# Editing a nanobody against a GIY-YIG nuclease family protein

The target was a GIY-YIG nuclease family protein from Gammaproteobacteria, or possibly one domain of it.

Target sequence: MPYFVYQITEPRQLELLQQFDSYKQARELARGKRAELGVNSAIQVRMIFARNNAEAEKLLSTPREERYIDEG

The binder was a nanobody (VHH) of 123 residues.

Starting sequence: QVQLQESGGGLVQAGGSLRVSCAASGRSLDYYVMAWFRQAPGKEREFLAAMVGGEVLEYGDSVRGRFTISRDYAKNSVDLQLDGLRPEDTAVYYCAAVLIWSSTFTTAEFDYWGQGTQVTVSS

The target's site comprised a strand from V45 to F49, the adjacent Y3, flanking helices, and loops including the tail from R67 to G72. Both chains are numbered sequentially, without an antibody numbering scheme.

Every structure and binding outcome here was computed, and none was measured. Each design was made by editing the best binder so far, called the reference, and was compared with it. The starting nanobody, which had no reliable predicted pose, was the first reference.

## The CDR loops

The first design made the edit E55F in CDR2, where the glutamate had no assignable contacts. After E55F, the binder was predicted to bind more loosely. Its pose remained uncertain, so no contact could explain the result.

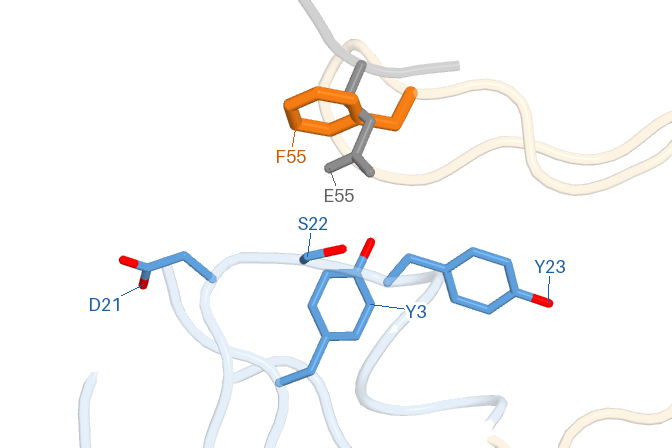
Binder edit E55F near target Y3, D21, S22 and Y23, with the old side chain gray, the new one orange and target residues blue. The close-ups each come from a single predicted structure, whose polar contacts are dashed; a bond that most other predictions lack is treated as absent in the text.

Next came V52F and E58Y, at CDR2 positions that also lacked known partners. Versus the reference, this variant was probably the weaker binder. No dependable pose emerged, and the edits' effects could not be separated.

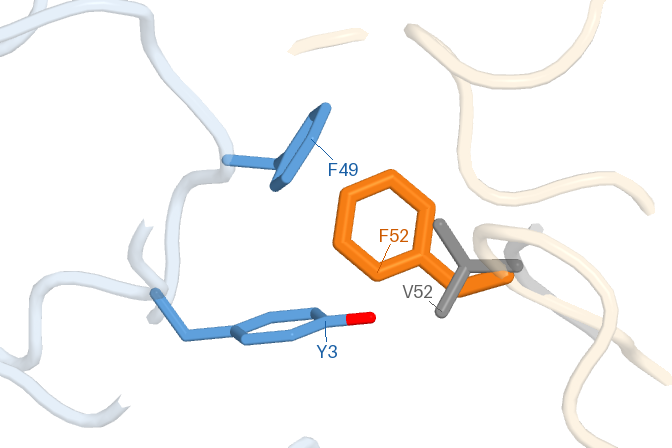
V52F near target Y3 and F49, with the old binder overlaid on the new pose.

Y31Q in CDR1 and F105E in CDR3 replaced aromatic residues whose contacts were likewise unknown. Under these edits, the interface was expected to weaken. The pose was again too uncertain to suggest why.

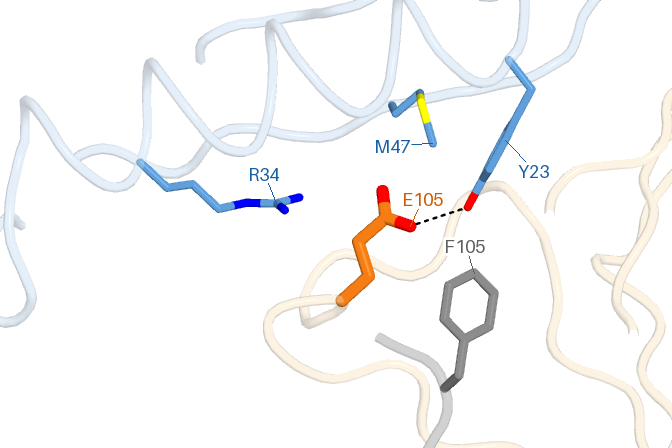
F105E near target Y23, R34 and M47, with the old binder overlaid on the new pose.

Y31R changed the same unplaced CDR1 tyrosine on its own. After Y31R, the binder was predicted to bind far more tightly, and it became the reference. A credible pose appeared, with the arginine lying against target M1 and I69 and forming a salt bridge with target E55. That charge pair probably helped anchor the loop, despite the like charge of target R51 nearby.

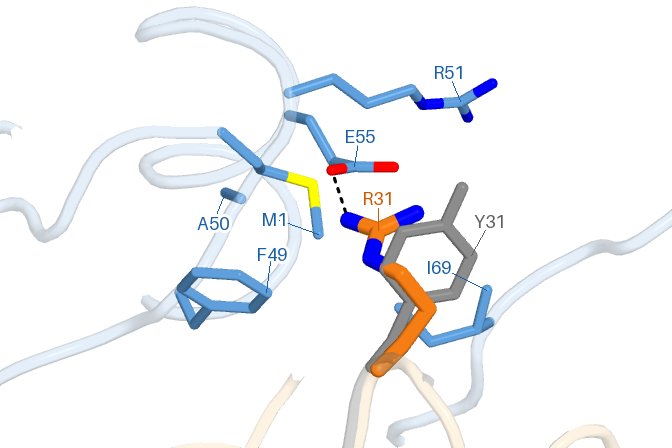
Y31R near target M1, R51, E55 and I69, with the old binder overlaid on the new pose.

## The target's strand and tail

The next design combined G53A in CDR2 with L99I in CDR3. The glycine had grazed target F49, while the leucine had rested on target R67, Y68 and I69. This variant was probably a stronger binder than the reference, and both edits were carried forward. A53 now sat against target F49, and I99 kept leucine's partners while also reaching target I48. Either addition of nonpolar contact could have helped.

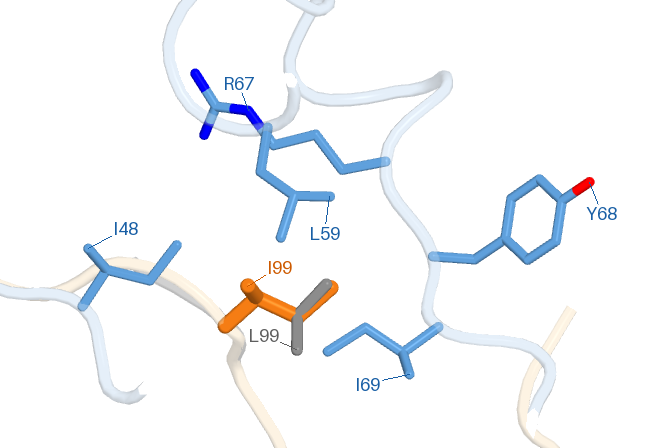
L99I among target I48, L59, R67, Y68 and I69.

R31N replaced the binder arginine that touched target M1, R51 and I69 and paired with target E55. Under R31N, the modelled interface became much weaker. Asparagine retained contact with target I69 and hydrogen-bonded to the backbone of target F49, but this apparently could not replace the salt bridge.

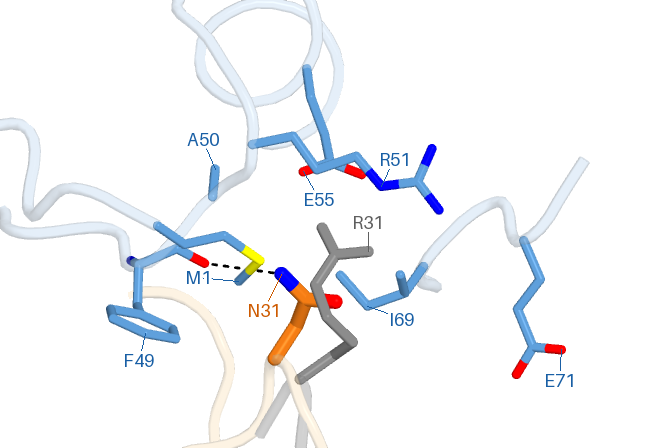
R31N near target M1, F49, R51, E55 and I69.

L57N and I99T were made together. L57, in CDR2, had lain against target Y3 and Y23, and I99 against target I48 and the tail. After these edits, predicted binding was far looser. N57 found no steady partner, T99 kept only target I69, and binder E55 lost its hydrogen bond to target Y3. Smaller, polar side chains probably covered these surfaces poorly, though neither edit could be blamed alone.

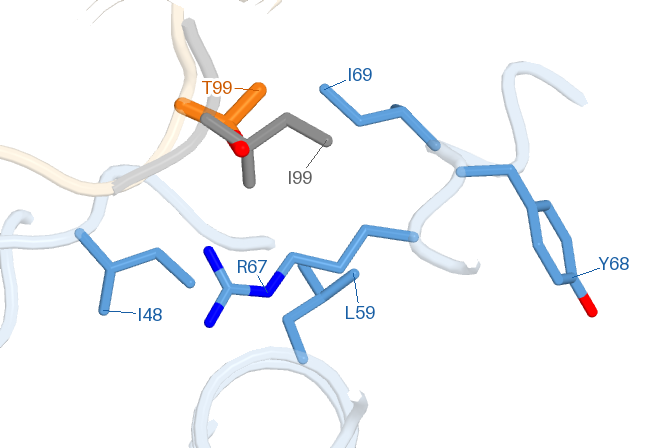
I99T near target I48, R67, Y68 and I69.

I99W put a large ring in place of the isoleucine between target I48 and the tail. Versus the reference, this variant was probably a much weaker binder. Tryptophan kept the tail contacts but exchanged target I48 for L59, and binder S103 left target R31. The ring may have been too bulky for CDR3 to sit as before.

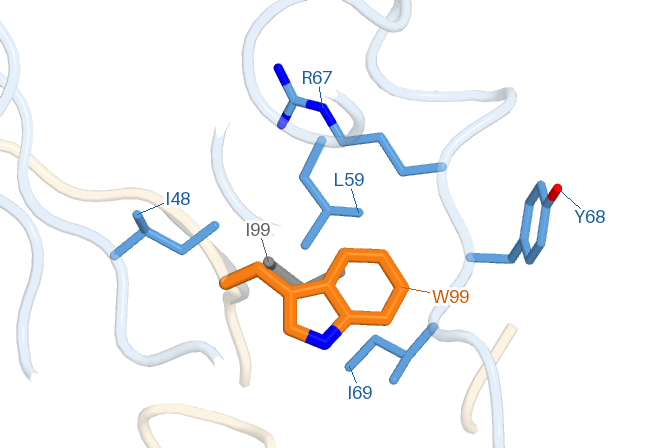
I99W among target I48, L59, R67, Y68 and I69.

## Across the face of the site

G26L changed a CDR1 glycine with no steady partner, while F105Y changed a CDR3 phenylalanine resting on target Y23. Under this pair, the interface was predicted to weaken greatly. The pose became unreliable, leaving the cause unresolved. Glycine permits backbone shapes that leucine disfavors, but the added hydroxyl could equally have been responsible.

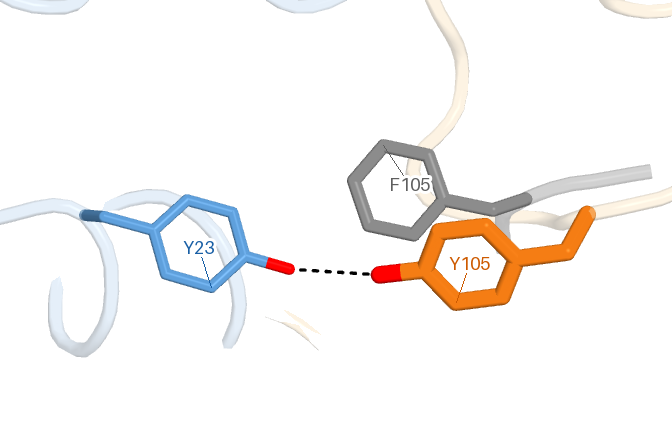
F105Y beside target Y23.

D30G removed a CDR1 side chain that only brushed target F49. After D30G, the binder was expected to bind about as before, and the reference stayed. Glycine made no lasting contact, suggesting that the aspartate had contributed little.

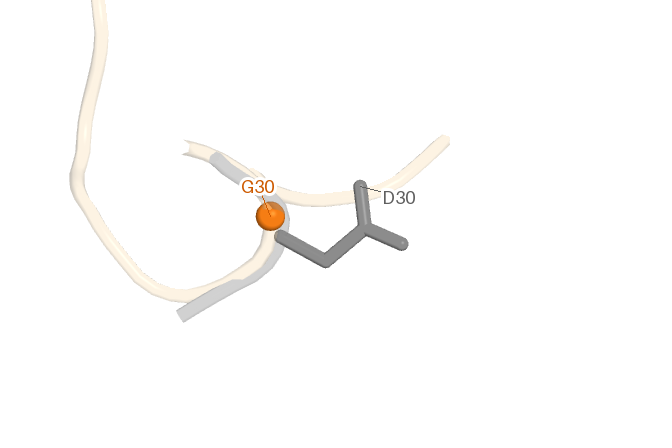
D30G, with no target residue close enough to be drawn.

L57I substituted an isomer for the leucine spanning target Y3 and Y23. This variant was probably a far weaker binder than the reference. Isoleucine touched only target Y23, and binder E55 also stopped resting on target Y3. Isoleucine branches nearer the backbone, so shape seemed to matter here as well as hydrophobicity.

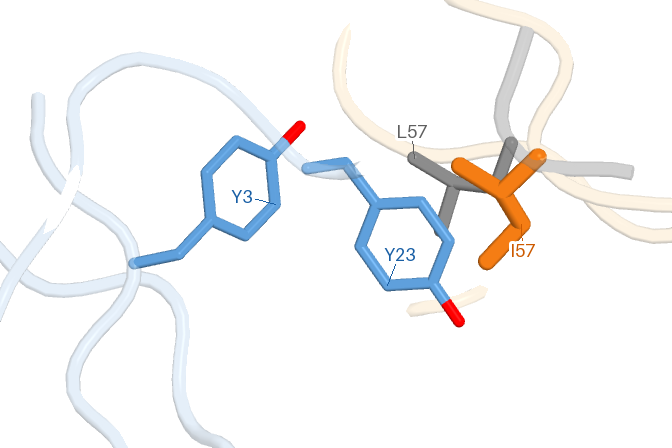
L57I beside target Y3 and Y23.

I100S changed a CDR3 residue nestled among target R46, I48, L59, L60 and R67. Under I100S, the computed interface became weaker. Serine kept target I48 and formed side-chain and backbone hydrogen bonds with target R46, but lost the other partners. Those bonds apparently did not repay the lost nonpolar burial.

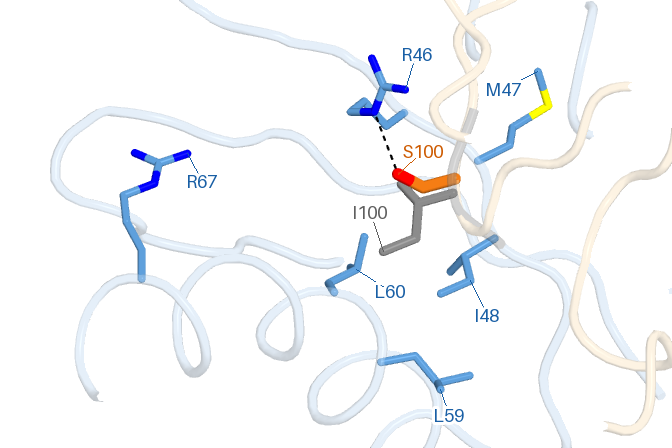
I100S among target R46, I48, L59, L60 and R67.

R31S returned to the binder arginine that reached target M1, R51, E55 and I69. After R31S, the binder was predicted to bind far more loosely. Serine kept only target I69. As with asparagine, a short neutral side chain seemed unable to supply arginine's reach and charge.

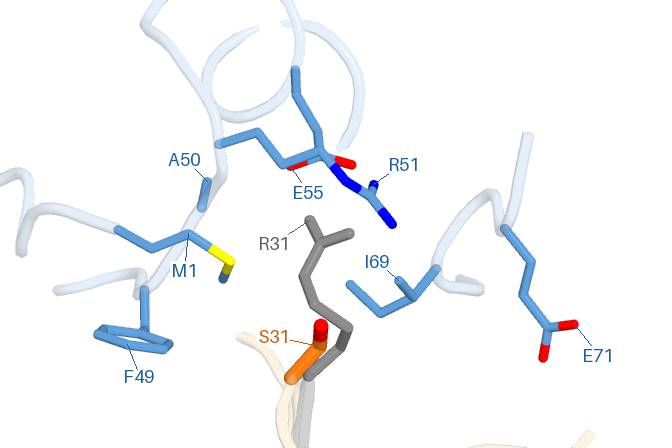
R31S near target M1, R51, E55 and I69.

## The tail and the target's tyrosines

R27L replaced a CDR1 arginine that hydrogen-bonded to the backbone of target I69. Versus the reference, this variant was probably the stronger binder, and it became the new reference. Leucine only skimmed target I69 and G72. However, binder V2 now met target Y68, the backbone of binder G26 hydrogen-bonded to that tyrosine, and binder S28 met target E71. The benefit therefore seemed indirect, arising from a better fit of the neighbors against the tail.

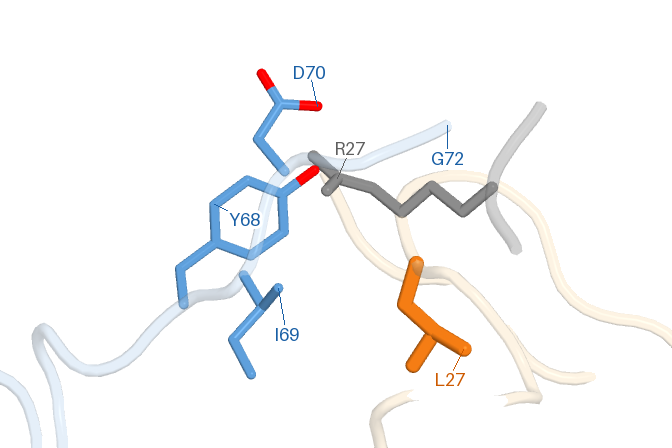
R27L near target Y68, I69, D70 and G72.

I99L restored the original leucine where isoleucine touched target I48, R67, Y68 and I69. Under I99L, the predicted interface became neither stronger nor weaker, so I99 stayed. Leucine held the tail but lost target I48, apparently at little cost. This hinted that G53A had supplied the earlier joint gain, although the background had since changed.

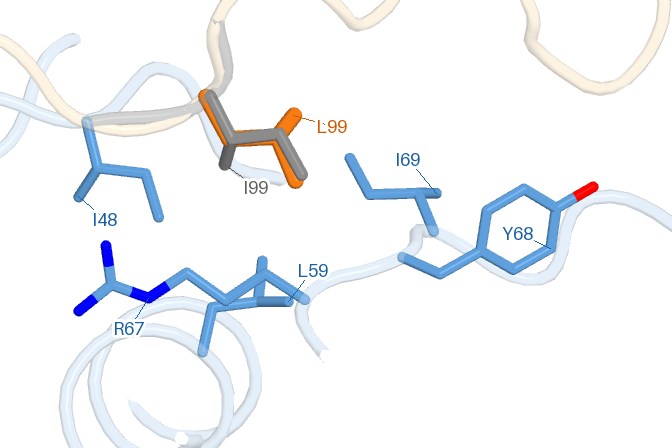
I99L near target I48, R67, Y68 and I69.

L57G removed the side chain lying across target Y3 and Y23. After L57G, binding was expected to be much looser. Glycine merely grazed target Y23 and R27, and the distant contacts of binder V2 and G26 with target Y68 disappeared. Leucine may thus have helped set the whole nanobody's orientation.

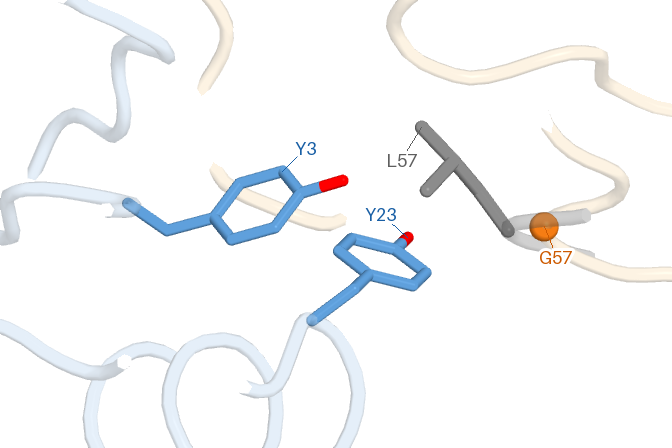
L57G beside target Y3 and Y23.

Y32W in CDR1 was paired with S102D in CDR3. The tyrosine had leaned on target I69 and hydrogen-bonded to its backbone, while the serine had lightly touched target V45, R46 and M47. This variant was probably much weaker than the reference. W32 only brushed target Y68, and D102 met target R34, with a backbone hydrogen bond but no salt bridge. Binder G26 and I99 also lost target Y68. A loosened hold on the tail was a plausible cause, but neither edit was tested alone.

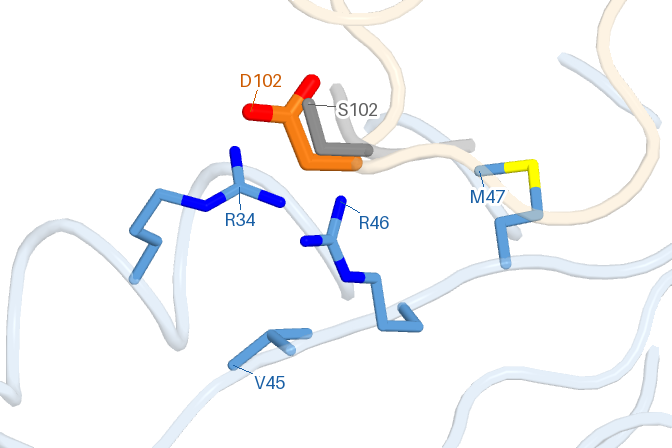
S102D near target R34, V45, R46 and M47.

R31L was combined with I100S. In this reference, binder R31 touched target M1 and I69 and formed salt bridges with target E55 and E71, while I100 contacted target R46, I48, L60 and R67. Under these edits, the modelled interface weakened greatly. L31 reached only target G72, and S100 again hydrogen-bonded to target R46 and touched I48. Serine alone had cost less in an earlier background, so losing the salt bridges probably added to the damage.

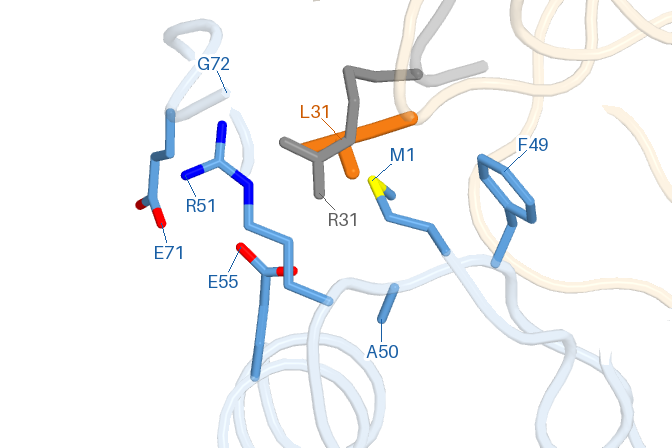
R31L near target M1, E55, E71 and G72.

## What this target wants from a binder

The best design carried R27L, Y31R, G53A and L99I. It had a confident computed interface and was predicted to bind far better than the start.

Final sequence: QVQLQESGGGLVQAGGSLRVSCAASGLSLDRYVMAWFRQAPGKEREFLAAMVAGEVLEYGDSVRGRFTISRDYAKNSVDLQLDGLRPEDTAVYYCAAVIIWSSTFTTAEFDYWGQGTQVTVSS

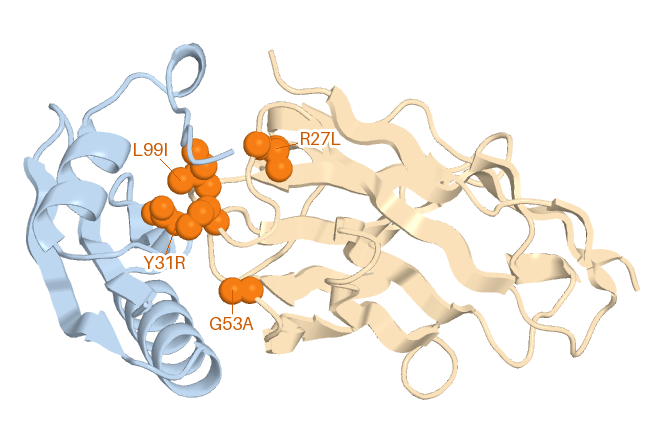
The final complex, with the target pale blue, the binder pale orange and side chains that differ from the start as orange spheres.

The predictions favored a long, positive side chain at binder position 31, where arginine reached target E55 and E71. They also favored well-fitted hydrophobic residues: leucine at binder position 57 across target Y3 and Y23, isoleucine or leucine at 99 against the tail, and isoleucine at 100 beside target I48 and L60. Leucine was preferred to arginine at 27, and alanine at 53 probably helped by meeting target F49.

Other modelled contacts were never tested individually. Binder W101 lay against target Y3, Y23 and the strand, with a backbone hydrogen bond to target M47, and binder Y32 held target I69. Binder E58 formed salt bridges with target R27 and R31, as binder D111 did with target R64.

The predictions argued against neutral residues at binder position 31, a shortened or differently branched side chain at 57, tryptophan at 99, and trading nonpolar contact for hydrogen bonds at 100.